Designing a minibinder against a YdhG-like domain

A tryptophan on a β-strand is the landmark of this site, offering a broad aromatic surface among polar and charged neighbours. It belongs to a bacterial YdhG-like domain-containing protein, the target of a helical minibinder of 70 residues.

Target sequence: MNQDLQEYINTYGADIQNLFTELRKLIFQSVSTEIDKELWAKLPSFYVGKNFIRIIPFKDHINIEASAIMEHKKELDNFKLTPRGMLQLYAHQAIPYNVLQTILKKTLAG

Starting binder: MSERIRELLRRVVIADNREGKEILKEIEREFPEELEAAMKEVLEEQADKDTEEAVILKNFAETALAKLSQ

The binder meets that tryptophan, W40, with N17 and K21 from helix 2 and with F60 and T63 from helix 4. The end of helix 1 and the following loop also reach the target. All structures and changes in binding described here come from computer modelling, not from measurement. Each trial makes a substitution in the template, meaning the best design so far, and is judged against it.

Trial 1. Applied to the starting binder, N17L is predicted to be highly detrimental to binding. N17, in helix 2, rests against target W40 while hydrogen bonding to S45, R54 and the backbone of L43, and its own backbone bonds to Y47. Leucine is similar in size but has no polar side-chain atoms, and the variant cannot be placed reliably on the target. The amide probably helps anchor the binder, and it stays.

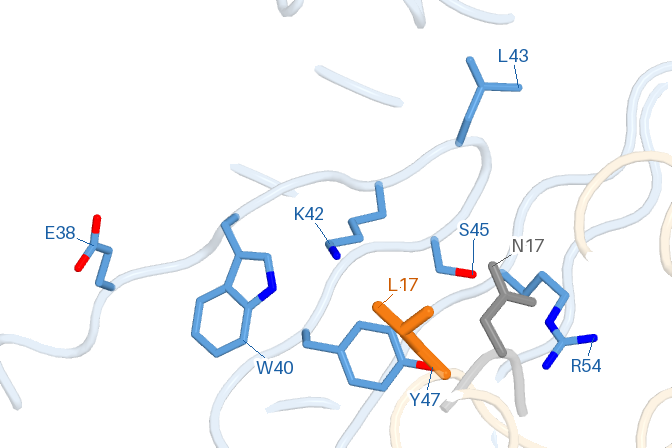
Binder substitution N17L, with the old side chain in gray, the new one in orange and target residues, including W40, S45 and R54, in blue. The close-ups each come from a single predicted structure, whose polar contacts are dashed; the text counts only contacts that most of the models share.

Trial 2. The predicted affinity of the E52D variant comes out ahead. In helix 4, E52 hydrogen bonds to target N63 and T82 and lies against T82, R84 and M86. Aspartate keeps those hydrogen bonds and trades the R84 contact for one with target I56. The shorter side chain may hold the same acidic group in place with less flexibility to lose. E52D enters the template.

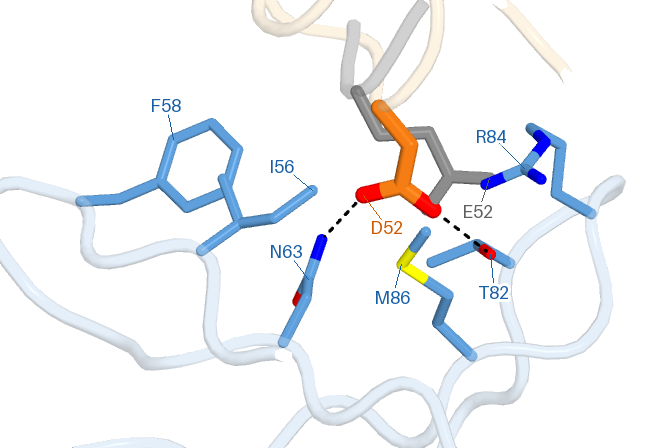
E52D with target I56, N63, T82, R84 and M86.

Trial 3. As for I14V, the binder is expected to bind about as well as before. This helix 1 position only grazes target R84 with either side chain, so the lost methyl group seems to matter little. The template keeps I14.

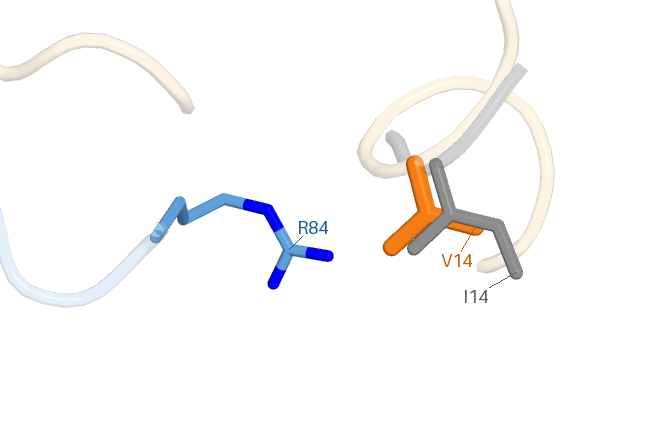
I14V beside target R84.

Trial 4. E62L is predicted to be detrimental to binding. E62, in helix 4, forms a salt bridge with K42 on a target loop. Leucine cannot pair with that charge and finds no lasting contact in its place, which likely accounts for the decline. E62 is retained.

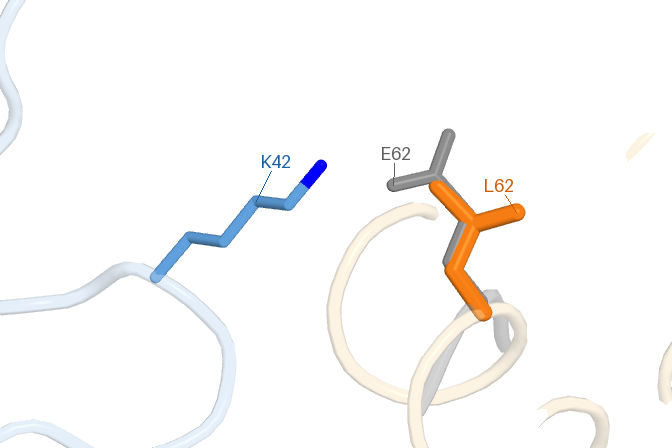
E62L beside target K42.

Trial 5. Set against the template, the computed affinity of the A15G variant comes out ahead. This residue lies in the loop between helices 1 and 2, and its backbone hydrogen bonds to target R54 both before and after. Nearby, binder V13 regains the contact with target R84 that it has in the starting design. Glycine allows backbone angles that are costly for alanine, so the loop may settle more comfortably. The template now carries A15G and E52D.

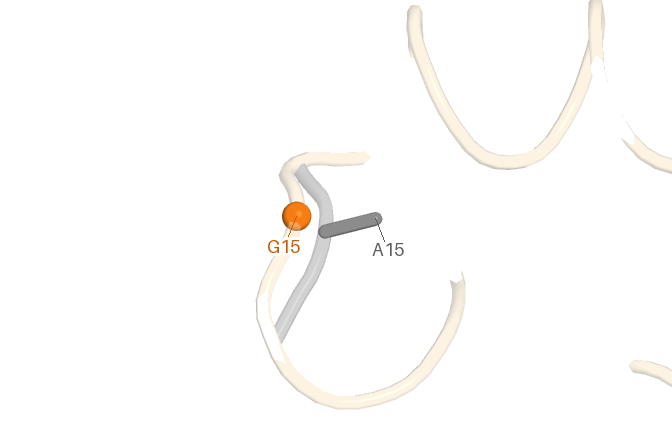
A15G, with no target residue close enough to be drawn.

Trial 6. With V13F, the binder ends up binding much worse in the model. V13, in helix 1, touches target R84 and hydrogen bonds to it through the backbone. Phenylalanine keeps the contact but loses the bond, and binder V55 parts from target I56. The ring may be too bulky to let the backbone come close. V13 stays.

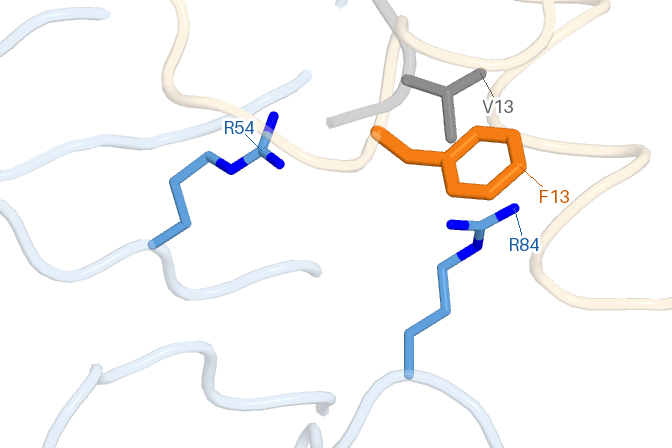
V13F with target R54 and R84.

Trial 7. Applied to the template, D52W is predicted to weaken binding. Tryptophan lies against target T82, R84 and M86, but gives up the aspartate's hydrogen bonds to N63 and T82 and its contact with target I56. Binder V13 also loses its hold on R84. Added surface apparently cannot repay the lost polar fit, and D52 remains.

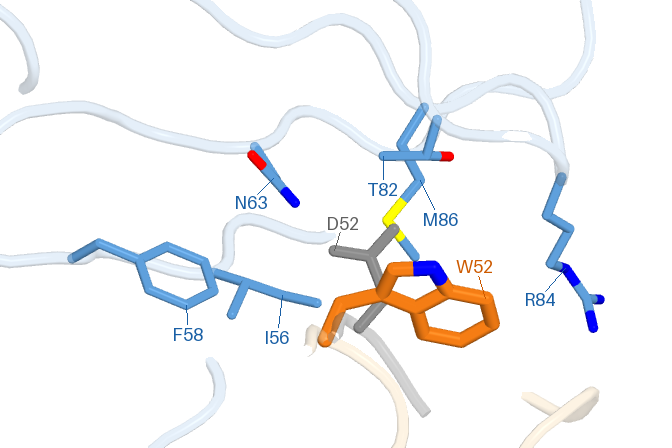
D52W with target I56, N63, T82, R84 and M86.

Trial 8. The modelled affinity of the D52Y variant comes out far behind. Tyrosine touches the same target residues as tryptophan, and its hydroxyl restores neither hydrogen bond. Binder I14 takes over from V13 in leaning on target R84, while binder V55 leaves target I56. Both aromatics seem ill suited to a spot that accepts a carboxylate, though the contacts do not clearly show why tyrosine fares worse. The template is unchanged.

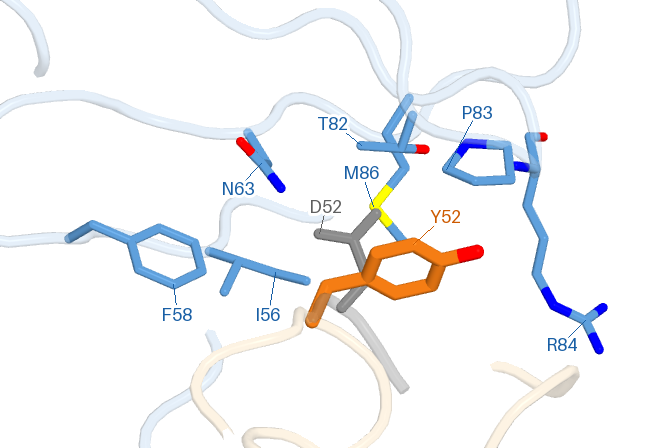
D52Y with target N63, T82, R84 and M86.

Trial 9. As for K21L, the binder is expected to bind much worse. K21, in helix 2, does two jobs, lying against target W40 and forming a salt bridge with E38. Leucine does only the first. Elsewhere, binder D50 and N59 gain contacts with target F58 and L43, respectively, while V13 and D52 lose contacts with target R84 and T82. Hydrophobic contact with W40 appears insufficient without the charge, so lysine is kept.

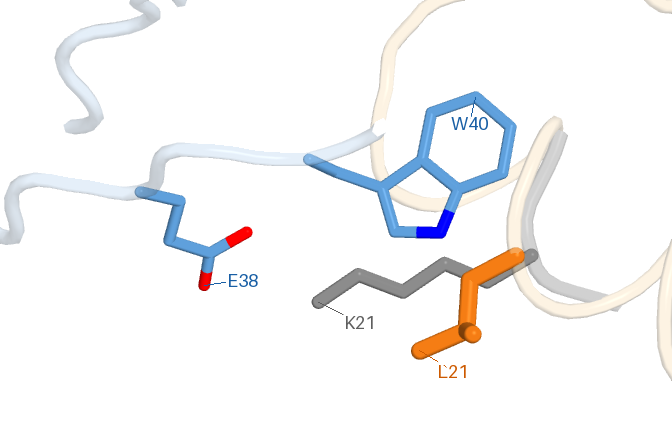
K21L with target E38 and W40.

Trial 10. N59D is predicted to be strongly detrimental to binding. N59, in helix 4, sits against target A41 and hydrogen bonds to its backbone. Aspartate touches A41 and K42 but lacks that bond, and the backbones of binder N17 and R18 lose their bonds to target Y47. Since the two side chains are nearly the same shape, the likely difference is that the amide can donate a hydrogen bond and the carboxylate cannot. N59 stays.

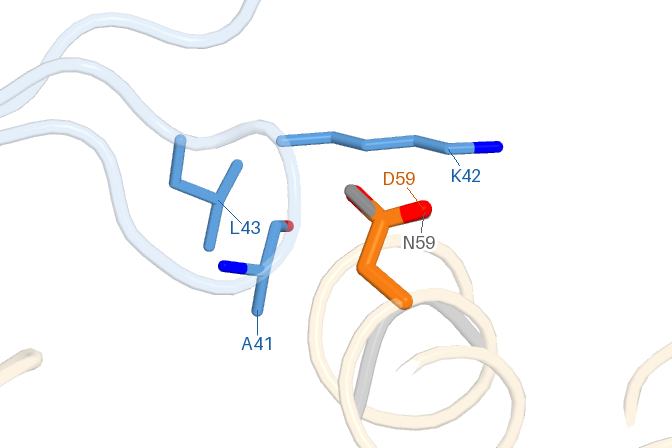
N59D with target A41, K42 and L43.

Trial 11. The predicted affinity of the N17A variant falls far behind the template's. Alanine keeps the contact with target W40 and the backbone bond to Y47, but the bonds to L43, S45 and R54 vanish, as does binder V13's packing against R84. Alanine is unlikely to crowd anything, so the result points to the value of the amide's hydrogen bonds. Asparagine is retained.

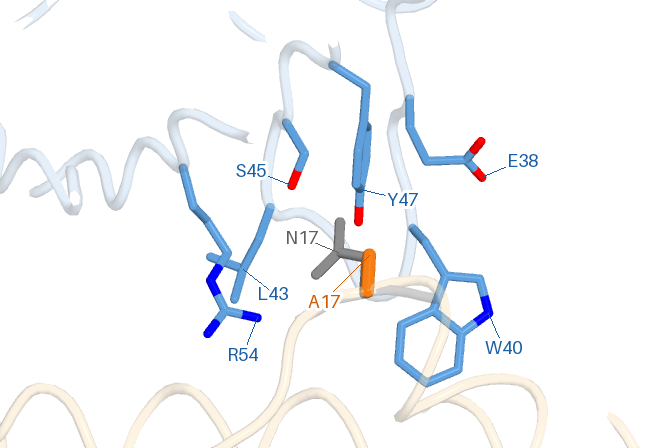
N17A with target W40, L43, S45, Y47 and R54.

Trial 12. With G20P, the binder ends up with much weaker predicted binding. G20, in helix 2, just brushes target W40, whereas proline presses against W40, L43 and R54, and the binder shifts. Binder I14, L24 and D52 pick up contacts, but G15 and D16 lose their hydrogen bonds to target R54 and Y47, and V13 no longer rests on R84. Proline probably takes up space needed for close approach, and it may also distort the helix. Glycine stays.

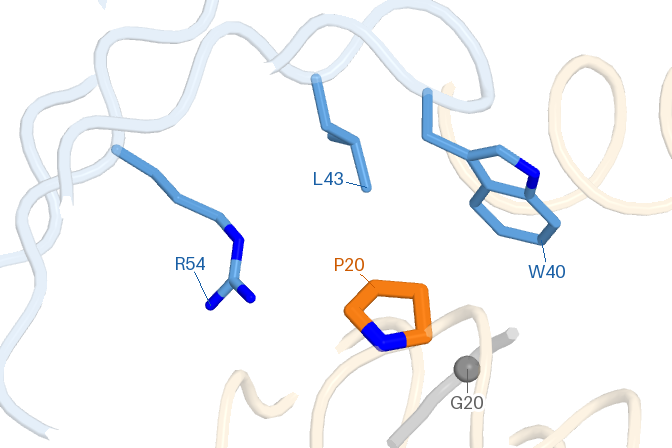
G20P with target W40, L43 and R54.

Trial 13. Applied to the template, N17F is predicted to be very damaging to binding. As with leucine, the model finds no dependable arrangement of the complex. An aromatic ring might seem a natural partner for target W40, but it cannot replace the amide's bonds to L43, S45 and R54, and it probably crowds them. N17 remains.

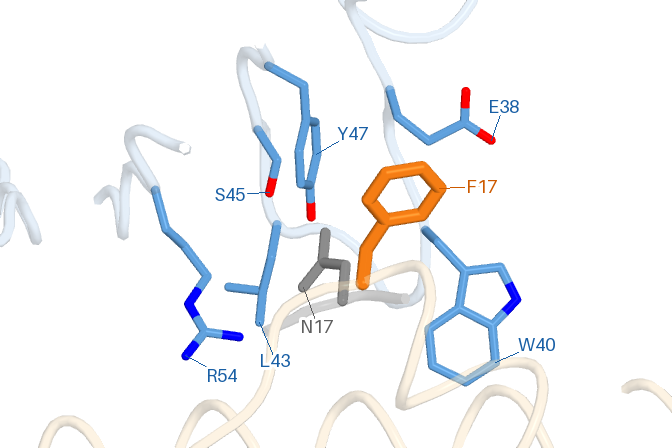
N17F with target W40, L43, S45, Y47 and R54.

Trial 14. The computed affinity of the I56V variant comes out behind. Binder I56, in helix 4, makes a hydrophobic contact with the target's own I56. The shorter valine touches target L43 instead, and binder V13 loses its packing against R84. The extra methyl group seems necessary to reach across this patch, and isoleucine is kept.

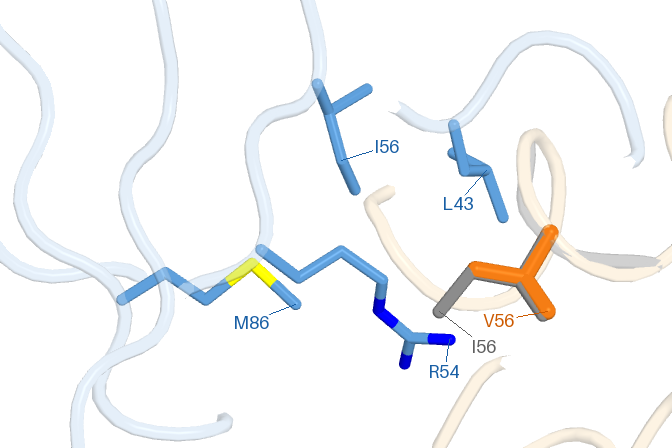
Binder I56V with target L43, R54, I56 and M86.

Trial 15. As for I14T, predicted binding is about the same as before. Threonine, like isoleucine, makes only glancing contact with target R84. Together with valine, it suggests that this position tolerates a smaller or more polar side chain. The template does not change.

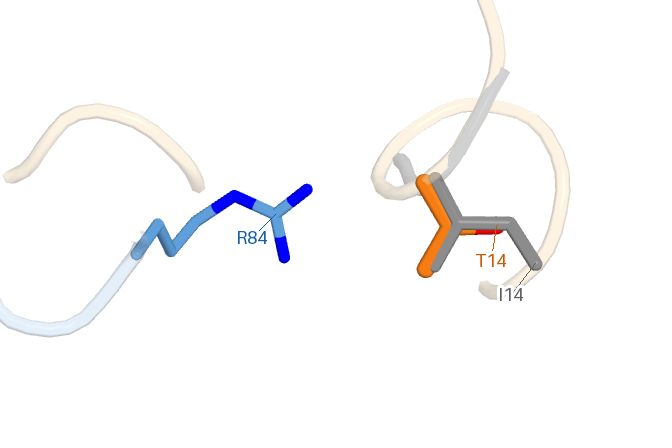
I14T beside target R84.

Trial 16. N59K is predicted to be highly unfavorable for binding. Lysine spreads over target A41, K42 and L43 but loses the hydrogen bond to the A41 backbone, and binder V13 slips off R84. Although lysine can donate hydrogen bonds, it is probably too long to make this one, and it brings positive charge near target K42. N59 is again retained.

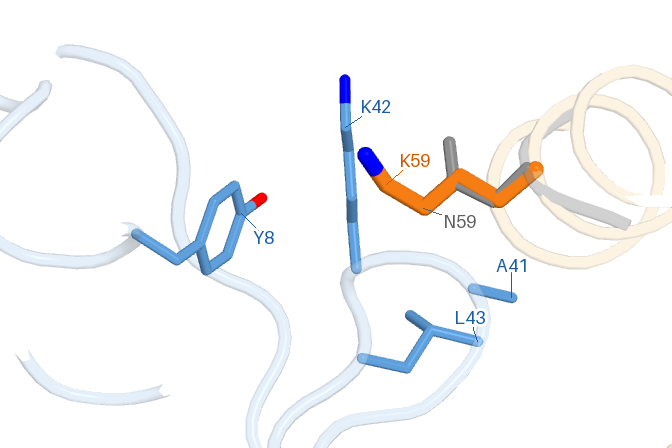
N59K with target A41, K42 and L43.

Trial 17. The modelled affinity of the V13I variant comes out even with the template's. Isoleucine preserves both the packing against target R84 and the backbone hydrogen bond that phenylalanine loses. There seems to be room for an extra methyl group but no reward for it, so valine stays.

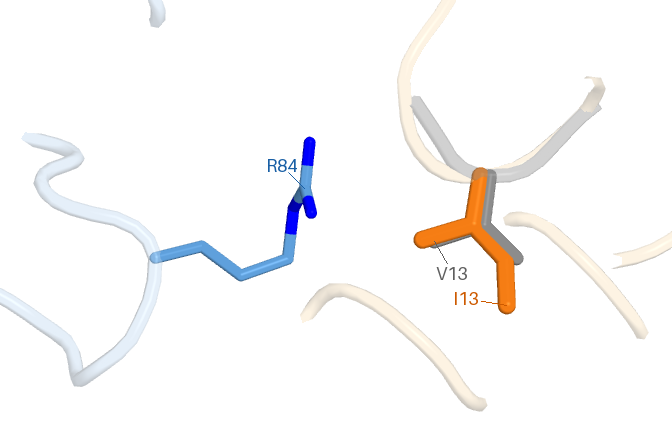
V13I beside target R84.

Trial 18. With R18H, the binder is expected to bind worse. R18, in helix 2, forms a salt bridge with target D36, hydrogen bonds to the backbone of G49, and both leans on Y47 and bonds to it through its own backbone. Histidine keeps only the packing against Y47, while binder I56 gains a contact with target L43. Shorter and mostly uncharged, histidine presumably cannot match arginine's reach or charge. R18 is kept.

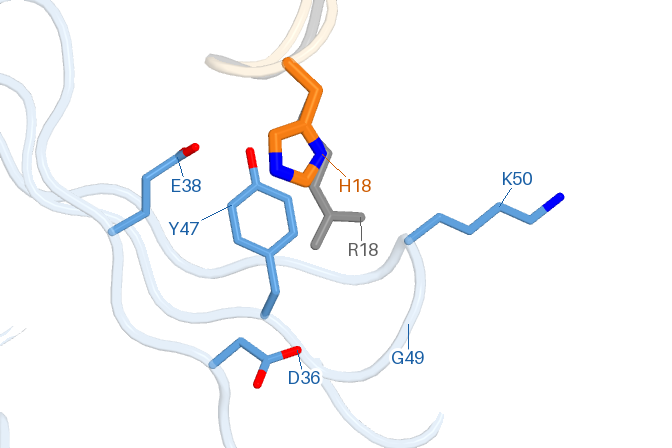
R18H with target D36, Y47 and G49.

The best design overall carries A15G/E52D. It is predicted to bind far better than the starting binder, and its interface is modelled with confidence.

Final binder: MSERIRELLRRVVIGDNREGKEILKEIEREFPEELEAAMKEVLEEQADKDTDEAVILKNFAETALAKLSQ

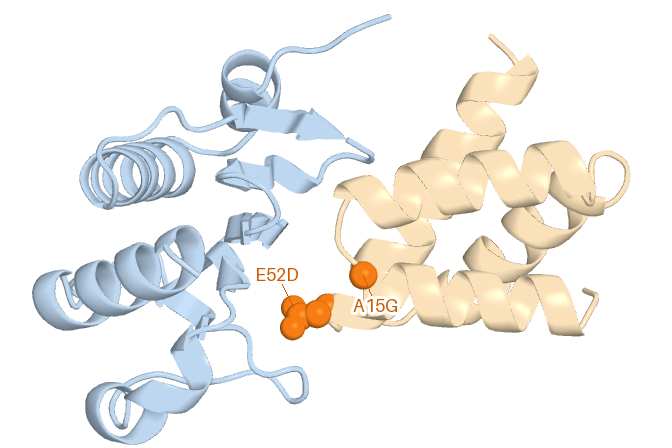
The final complex, with the target in pale blue, the binder in pale orange and the side chains that differ from the start as orange spheres.

Above all, the predictions favor well-placed polar groups around target W40. They call for asparagine at binder position 17, bonding to target L43, S45 and R54, and at position 59, bonding to the backbone of A41. They also favor complementary charges, with binder R18, K21 and E62 facing target D36, E38 and K42, respectively. At position 52 they prefer a short acid that bonds to target N63 and T82.

Elsewhere, the model favors a close fit: glycine at binder positions 15 and 20, valine or isoleucine at 13 against target R84, and isoleucine at 56 against target I56. Position 14 accepts both alternatives tried. Binder D16, V55, F60 and T63 also contact the target, but their preferences are untested. The changes to avoid, by these predictions, are aromatic rings at 13, 17 or 52, proline at 20, aspartate or lysine at 59, and any exchange of a hydrogen bond or salt bridge for hydrophobic contact alone.